# Design review: a three-helix minibinder against thioredoxin domain-containing protein 17

Met118 is the residue to look at first on this target. It is a flexible, nonpolar side chain on a helix near the end of the chain, and four residues of the starting binder touch it. The target is thioredoxin domain-containing protein 17, a thioredoxin-fold protein with a Cys-Pro-Asp-Cys motif. The structures are predicted and the binding labels rest on scores computed from their interfaces, so nothing here has been measured.

Target sequence: MARYEEVSVSGFEEFHRAVEQHNGKTIFAYFTGSKDAGGKSWCPDCVQAEPVVREGLKHISEGCVFIYCQVGEKPYWKDPNNDFRKNLKVTAVPTLLKYGTPQKLVESECLQANLVEMLFSED

Around Met118, the site combines a nonpolar strip (Pro102, Leu105, Leu115, Leu119) with polar and acidic neighbors: Gln103, Glu109, Asn114, Glu117 and Asp123.

The binder is a 63-residue minibinder, and its helices 1 and 3 face the target.

Starting design: QKEEEYWELLLYFFREFLKELKKGGSEEELEFIAEIIAKNDEEMRDYFLKKFKKFLKKIKKRQ

This is the structural model for those sequences.
């Protein structure tokens, strides 16, 4: 049995809907560069951090939600007015955060297994 | 916002603590850091110790 629910989304609209569908639950989100048709990500740092984040999920609490969010193509991501920057203040990838709180890890912080575990830990 | 400032400071102190733990550091160093924080902000001290103590319990259980 899974201890948590995982949701994979692409783009801000899908992310927003996923958050709404899980209103009232503790939500963690991982923002990563989108993959092309061949499965290649434009964000090498995101690819490197993903297994560290995945290992950290073993520490997540029962009933939490983990949203895996592809942020879109690189040109969209570099637009300073994209929806992630405007609405979530997510300005770097990779980013792992606890939704609705200021608790987040950005870029190389996502490579630090102990920081990832601390983020997933209960308050 | 205070919560954002507390989170950033927590990340800073946690990284410093992990560096000291690798060198054979102790819980005494955590208490010293908490005392320094307490002189400047009691809420920050409480936030730091609350979150960090839970994590330390988890690490000790793994040993």
């Amino acid at each position: 049995m899974a201890r948590y629910e995982e949701v994979s989304v692409s783009g801000f609209e899908e992310f927003h809907r996923a958050v709404e569908q899980h209103n009232g639950k503790t939500i963690f989100a991982y923002f990563t560069g989108s993959k092309d048709a061949g499965g290649k990500s434009w964000c090498p740092d995101c690819v490197q951090a993903e297994p560290v984040v995945r290992e950290g999920l073993k520490h997540i609490s029962e009933g939490c939600v983990f949203i895996y969010c592809q942020v879109g193509e690189k040109p969209y991501w570099k637009d300073p007015n994209n929806d992630f920057r405007k609405n979530l203040k997510v300005t770097a990838v990779p980013t792992l955060l606890k939704y609705g709180t200021p608790q987040k890890l950005v870029e190389s912080e996502c490579l630090q297994a102990n920081l990832v575990e601390m983020l997933f830990s209960e308050d | 916002q205070k919560e954002e400032e507390y989170w950033e400071l927590l990340l800073y102190f946690f990284r410093e603590f992990l560096k000291e733990l690798k060198k054979g550091g102790s819980e005494e160093e955590l208490e010293f850091i908490a005392e320094i924080i307490a002189k400047n902000d009691e809420e920050m001290r409480d936030y730091f110790l609350k979150k960090f103590k839970k994590f330390l319990k988890k690490i000790k259980k793994r040993q």

In the starting model, binder Trp7 on helix 1 covers Pro102, Gln103, Lys104, Met118 and Leu119, and also hydrogen-bonds to the backbone of Lys104. Further along helix 1, Leu10 and Phe14 reach Met118, Leu11 meets Leu105, Arg15 pairs with Glu109, and Leu18 rests against Asn114. Glu3 and Glu4 lie against Pro102. From helix 3, Lys51 pairs with Asp123, Phe55 sits on Asn114 and Glu117, and Arg62 pairs with Glu117.

Each mutant below is made from the parent, meaning the best design so far, and is compared with it.

## 1. Tyr47Gly and Arg62Gly

This mutant carries two helix 3 substitutions, Tyr47Gly and Arg62Gly, and is predicted to bind worse than the parent, which stays in place. In the parent, Tyr47 only grazes target Gln103, while Arg62 forms a salt bridge with target Glu117. The model does not place either glycine reliably. Glycine has no side chain to carry a charge, so losing the partner of Glu117 is a likely part of the cost, though the pair cannot be separated.

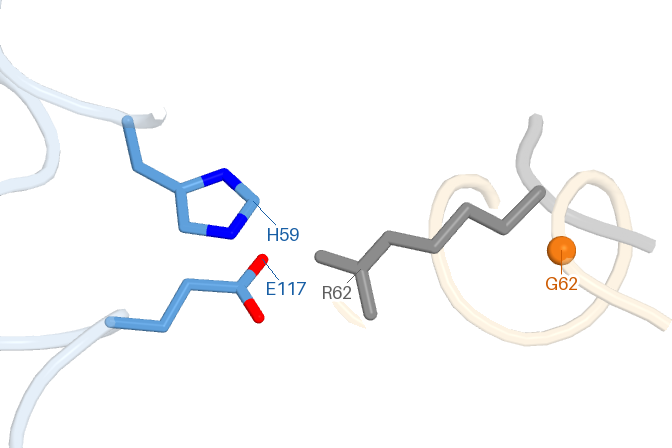
Close-up of Arg62Gly near target His59 and Glu117, with the old side chain in gray, the new one in orange and the target's residues in blue. Throughout, dashed lines are the polar contacts of just the one model drawn; some don't hold up in repeat predictions, and the text doesn't count them.

## 2. Leu10Ile and Lys54Arg

Leu10Ile on helix 1 and Lys54Arg on helix 3 are together predicted to be neutral, and the parent is kept. Leu10 rests on target Met118, and the isoleucine makes only marginal contact there. Lys54 lies near Glu122 and Asp123, and the arginine gains a hydrogen bond to the backbone of Asp123. Both substitutions preserve the character of the side chain, nonpolar in one case and positive in the other, which probably explains the small effect.

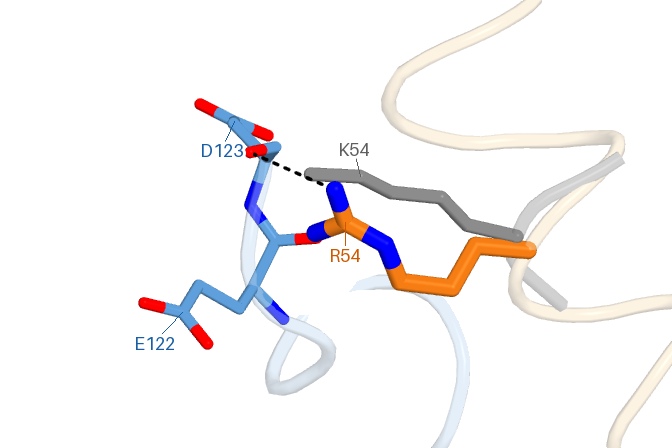
Close-up of Lys54Arg near target Glu122 and Asp123.

## 3. Trp7Tyr and Phe55Ile

With Trp7Tyr on helix 1 and Phe55Ile on helix 3, the mutant is predicted to be strongly deleterious, and the parent is retained. Trp7 has the widest contact of any binder residue, spanning Pro102 to Lys104 plus Met118 and Leu119, with its hydrogen bond to the backbone of Lys104. Phe55 covers Asn114 and Glu117. Neither replacement is placed with confidence. Both are smaller than the side chains they replace, so lost coverage is a reasonable inference, but the shares of the two cannot be told apart.

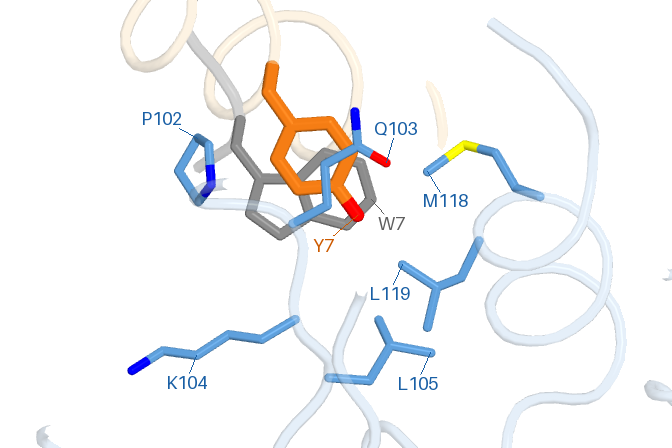
Close-up of Trp7Tyr near target Pro102, Gln103, Lys104, Leu105, Met118 and Leu119.

## 4. Glu3Val and Leu11Arg

Two helix 1 substitutions, Glu3Val and Leu11Arg, are expected to hurt binding, and the parent does not change. Glu3 sits against target Pro102 at the start of the helix, and Leu11 sits against Leu105 nearer the middle of the interface. The new side chains have no dependable position in the model. Arginine brings a positive charge to a spot where leucine met a nonpolar neighbor, which may be the larger problem, although Glu3Val could contribute.

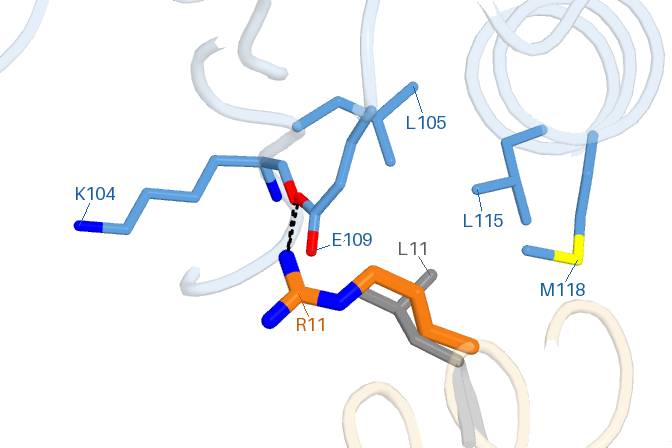
Close-up of Leu11Arg near target Lys104, Leu105, Glu109, Leu115 and Met118.

## 5. Glu42Lys and Lys54Arg

Glu42Lys and Lys54Arg, both on helix 3, make a mutant whose predicted binding is about equal to the parent's, so the parent carries on. Residue 42 has no steady contact with the target as either glutamate or lysine. At position 54, the lysine lies near Glu122 and Asp123, and the arginine here only brushes Glu122. The positive charge beside this acidic stretch is kept, which fits a neutral result.

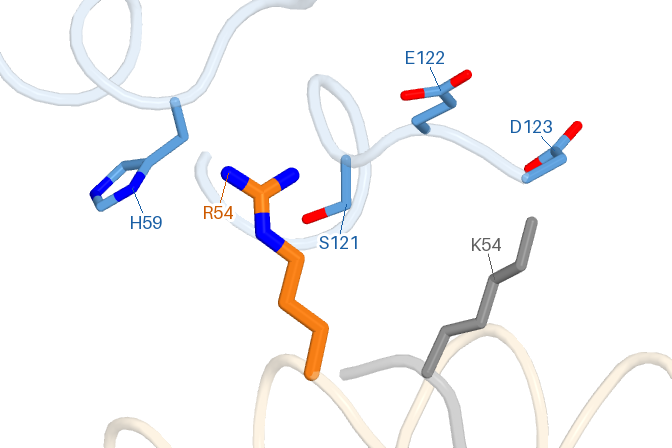
Close-up of Lys54Arg near target His59, Ser121, Glu122 and Asp123.

## 6. Trp7His and Leu11Tyr

Trp7His and Leu11Tyr, one helical turn apart on helix 1, are together predicted to destabilize the complex, and the parent remains. The parent's tryptophan covers the Pro102 to Lys104 stretch along with Met118 and Leu119, while Leu11 touches Leu105. The model is unsure where either new side chain goes. Histidine is smaller and more polar than tryptophan, so it probably covers this nonpolar surface less well. Tyrosine is bulkier than leucine and may add to the loss.

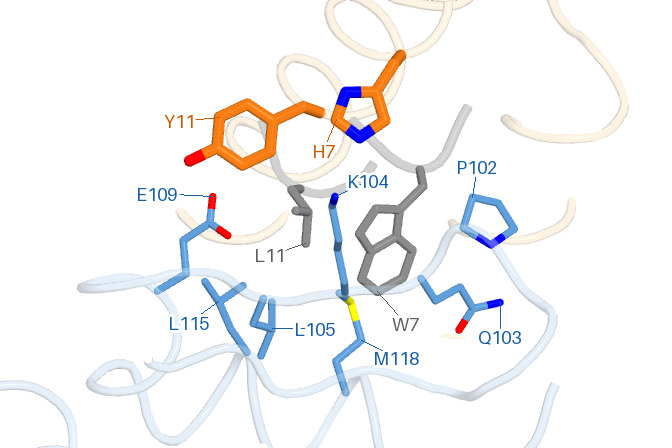
Close-up of Trp7His and Leu11Tyr, with the mutant laid onto the earlier design's pose, near target Pro102, Gln103, Lys104, Leu105, Glu109, Leu115 and Met118.

## 7. Gln1Ser and Phe52Met

Gln1Ser, in the loop at the start of the chain, and Phe52Met, on helix 3, are together predicted to be beneficial, and this mutant becomes the new parent. Neither position steadily touches the target before or after. Elsewhere, Trp7 no longer rests on Pro102, Lys51 loses its hydrogen bonds to the backbone of Met118 and Ser121, and binder Glu8 comes near the like-charged Glu109. These shifts look unfavorable if anything, so the contacts do not explain the gain.

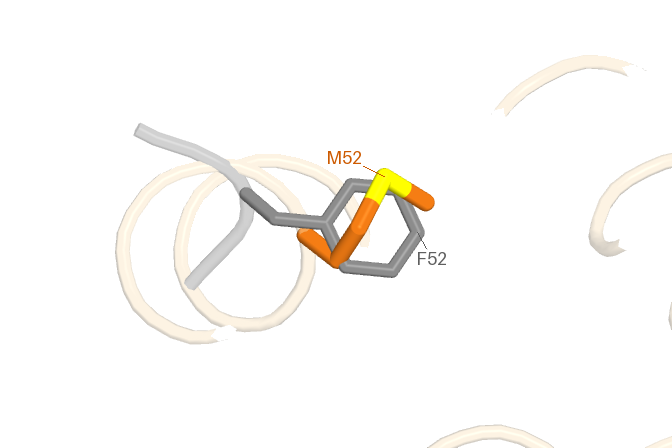
Close-up of Phe52Met, with no target residue close enough to be drawn.

## 8. Glu3Asn and Lys51Gly

Glu3Asn on helix 1 and Lys51Gly on helix 3 give a mutant predicted to bind much worse, and the parent is unchanged. Glu3 lies against Pro102. Lys51 in this parent makes only light contact with Gln103 and Asp123. The model gives no reliable placement for asparagine or glycine. The glycine takes away a positive charge near acidic Asp123, a plausible source of harm, but the two substitutions are not tested apart.

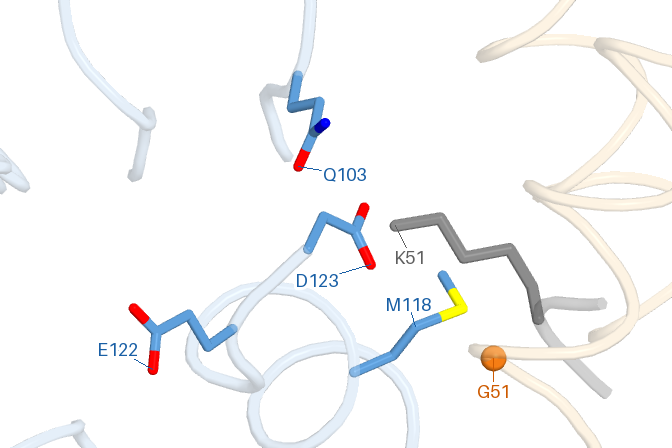
Close-up of Lys51Gly near target Gln103, Met118, Glu122 and Asp123.

## 9. Phe14Ile and Leu18Val

Phe14Ile and Leu18Val, neighbors along one face of helix 1, are predicted to be deleterious together, and the parent holds. Phe14 covers Asn114, Leu115 and Met118. The isoleucine keeps Leu115 and Met118 but loses Asn114. Leu18 touches Asn114, and so does the valine. Arg15 also gains contact with Leu115, without rescuing the mutant. Both new side chains are smaller, so a thinner nonpolar layer is the likely reason.

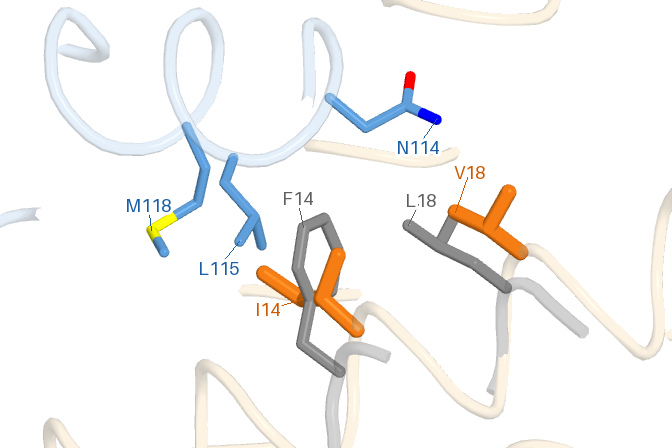
Close-up of Phe14Ile and Leu18Val near target Asn114, Leu115 and Met118.

## 10. Leu11Val and Glu20His

Leu11Val and Glu20His, both on helix 1, make a mutant with much stronger predicted binding, and it takes over as the parent. Leu11 touches Leu105 alone, whereas the valine meets Leu105, Glu109 and Leu115. Position 20 has no steady target contact with either residue. Glu8 no longer sits near Glu109, while Trp7 gives up its packing against Lys104 and Phe14 its contact with Asn114. A smaller side chain that stays nonpolar seems to suit position 11, but Glu20His may share the credit.

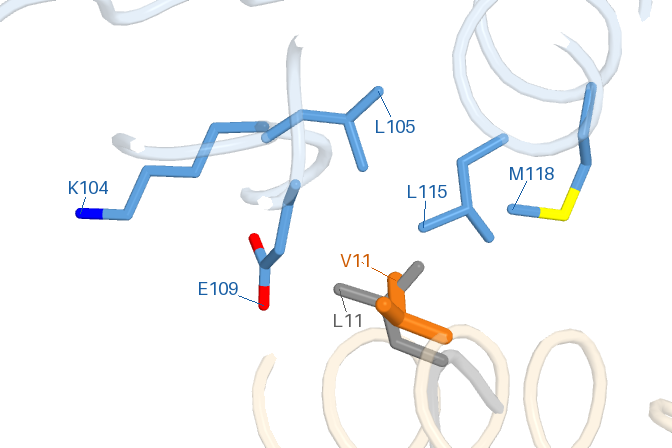
Close-up of Leu11Val near target Lys104, Leu105, Glu109, Leu115 and Met118.

## 11. Glu3Met and Arg62Asn

Glu3Met on helix 1 and Arg62Asn on helix 3 are expected to hurt badly, and the parent stays. Glu3 now only skims Pro102, and the methionine does the same. Arg62 hydrogen-bonds to target His59 and forms a salt bridge with Glu117, while the asparagine makes just a slight contact with His59. Trp7 regains packing on Lys104, yet the mutant still falls well behind. Asparagine is uncharged and cannot replace the salt bridge, which is probably part of the loss.

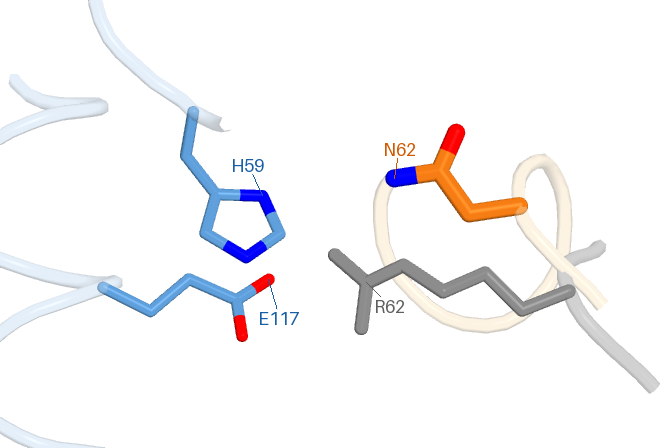
Close-up of Arg62Asn near target His59 and Glu117.

## 12. Ile33Tyr and Lys50Arg

Ile33Tyr on helix 2 and Lys50Arg on helix 3 are together predicted to stabilize the complex, and this mutant becomes the parent. Position 33 has no steady target contact before or after. Lys50 has none either, and the arginine just reaches Asp123. Nearby, the salt bridge to Asp123 passes from Lys54 to Lys51. Positive charge stays close to Asp123 throughout, but these modest changes do not clearly account for the improvement.

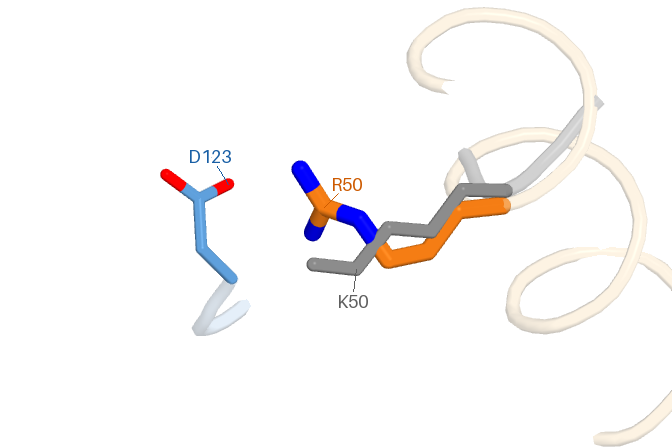
Close-up of Lys50Arg near target Asp123.

## 13. Leu18Met and Ile37His

Leu18Met on helix 1 and Ile37His on helix 2 leave predicted binding essentially unchanged, so the parent is kept. Leu18 rests on Asn114, and the methionine touches it only lightly. Phe14 picks up contact with Asn114 at the same time. Position 37 does not steadily meet the target in either form. Methionine is nonpolar and close to leucine in size, which may be why the swap is tolerated.

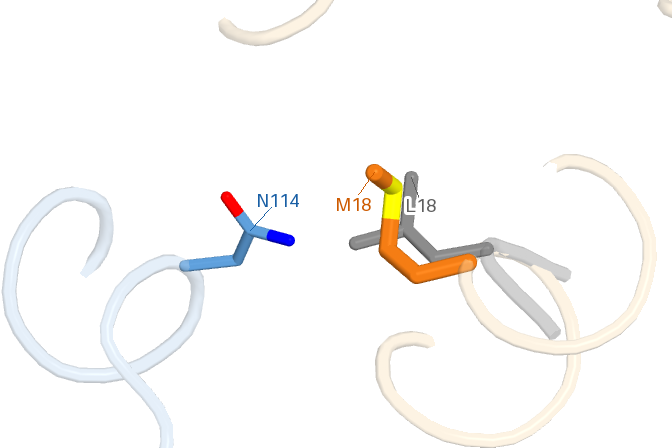
Close-up of Leu18Met near target Asn114.

## 14. Glu4Asp and Leu10Ile

Glu4Asp and Leu10Ile, both on helix 1, are predicted to be strongly deleterious as a pair, and the parent stands. Glu4 lies on Pro102. The aspartate remains there and adds a hydrogen bond to Gln103. Isoleucine at position 10 still covers Met118, as leucine does. Lys51, however, loses its salt bridge with Asp123. That lost charge pairing may contribute, but the local contacts do not explain so large a drop.

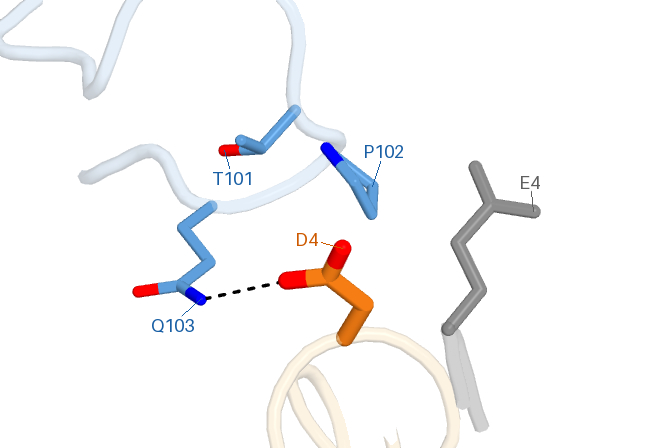
Close-up of Glu4Asp, with the old binder laid onto the new pose, near target Thr101, Pro102 and Gln103.

## 15. Glu4Lys and Phe14Met

Glu4Lys and Phe14Met on helix 1 produce a mutant with far weaker predicted binding, and the parent is not replaced. Lysine at position 4 stays against Pro102, and methionine at position 14 stays against Met118, just as the original residues do. The listed contacts therefore do not account for the result. Losing the aromatic ring at position 14 is a possible cause, though the reversed charge at position 4 is an equally open one.

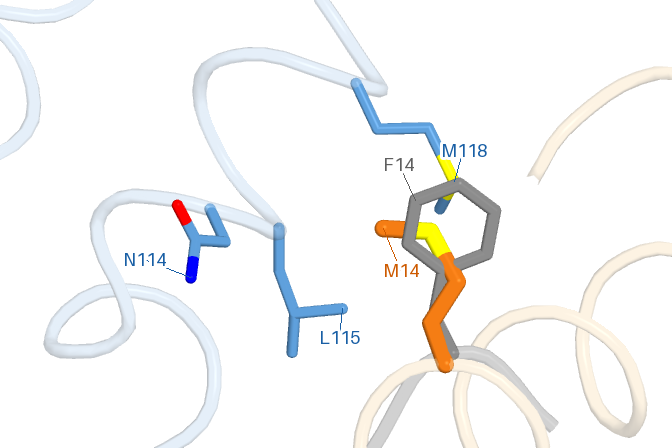
Close-up of Phe14Met near target Asn114, Leu115 and Met118.

## 16. Tyr6Phe and Phe14Val

Tyr6Phe and Phe14Val, again on helix 1, are predicted to bind much worse together, and the parent is retained. Position 6 has no steady target contact in either form. Phe14 rests on Met118, and the valine touches both Leu115 and Met118. The salt bridge to Asp123 moves from Lys51 to Lys54. An extra neighbor evidently does not compensate here, perhaps because valine is much smaller than phenylalanine.

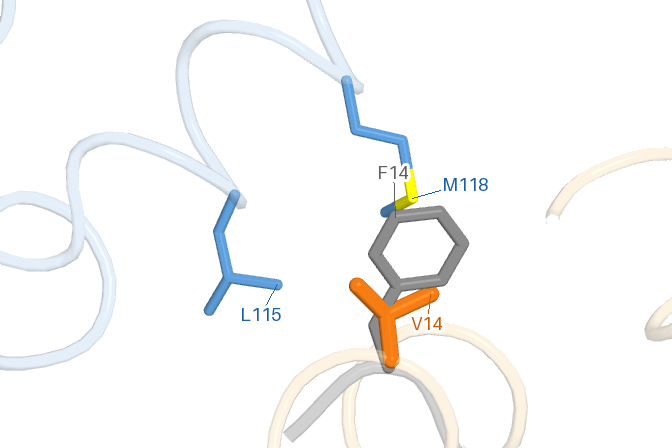
Close-up of Phe14Val near target Leu115 and Met118.

## 17. Phe14Val and Leu18Met

Phe14Val and Leu18Met on helix 1 are together predicted to be deleterious, and the parent is kept. The valine reaches Leu115 and Met118, where phenylalanine has only Met118, and the methionine holds the leucine's place on Asn114. Arg62 also gains contact with His59. With contacts kept or gained, the list does not explain the loss. The reduced size and missing ring at position 14 remain the likeliest reason.

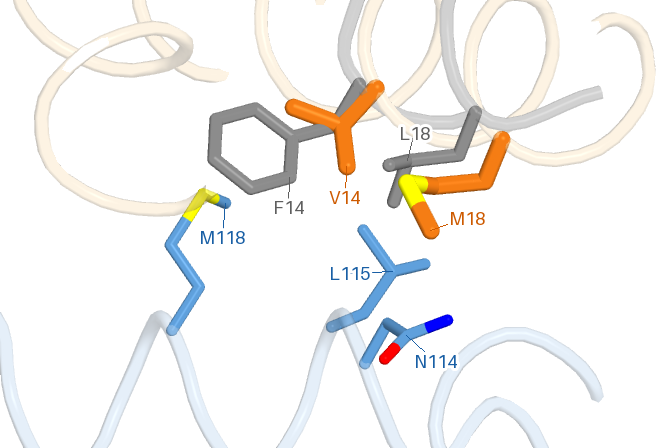
Close-up of Phe14Val and Leu18Met near target Asn114, Leu115 and Met118.

## The best design

The parent from mutant 12 is the overall best, and its predicted binding is much stronger than that of the starting design. It carries Gln1Ser, Leu11Val, Glu20His, Ile33Tyr, Lys50Arg and Phe52Met.

Final design: SKEEEYWELLVYFFREFLKHLKKGGSEEELEFYAEIIAKNDEEMRDYFLRKMKKFLKKIKKRQ

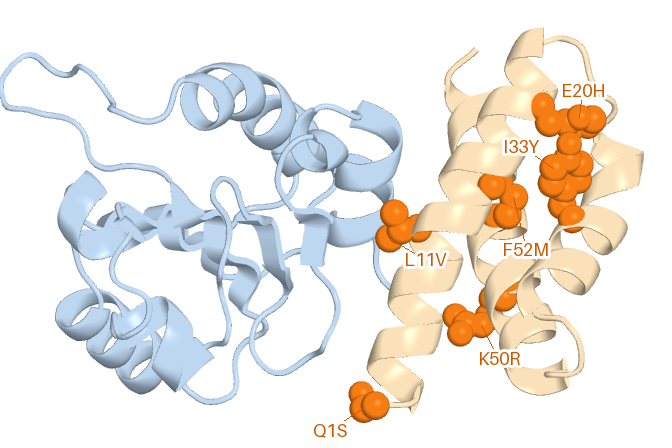
The whole final complex, with the target in pale blue, the binder in pale orange and the side chains that differ from the start as orange spheres.

## What this target wants from a binder

The predictions favor a nonpolar ridge on helix 1, laid over Met118 and its neighbors. Position 7 calls for tryptophan, which in the final model covers Gln103, Met118 and Leu119 and hydrogen-bonds to the backbone of Lys104. Tyrosine and histidine both come out worse there, each alongside another substitution. Position 14 favors phenylalanine: isoleucine, methionine and valine all appear in weaker mutants, though never alone.

Position 11 seems to want a small nonpolar side chain. Valine appears in a much better mutant, while arginine and tyrosine appear in worse ones. Leucine or isoleucine at position 10 keeps contact with Met118, but isoleucine is neutral in one pair and part of a large loss in another. Position 18 accepts methionine in one neutral pair, so a medium-sized nonpolar residue is a sensible choice. Near Pro102, keeping the glutamates at positions 3 and 4 is the cautious option, since every mutant that changes either one scores worse, always with a second substitution present.

Helix 3 should offer positive charge to the acidic side of the site. Arg62 faces Glu117, and both mutants that remove its charge lose predicted binding. Lys51 pairs with Asp123, and its one replacement, glycine, belongs to a much weaker mutant. Position 54 takes lysine or arginine equally well in two neutral pairs. Phe55, on Asn114 and Glu117, is best left aromatic, on the evidence of a single paired test.

What to avoid, then, is shrinking the large aromatics at 7 and 14, putting charge or bulk at 11, and removing positive charge opposite Glu117 and Asp123. Several favorable substitutions lie at positions with little or no target contact, and their benefit remains unexplained. Testing them one at a time would show which ones matter.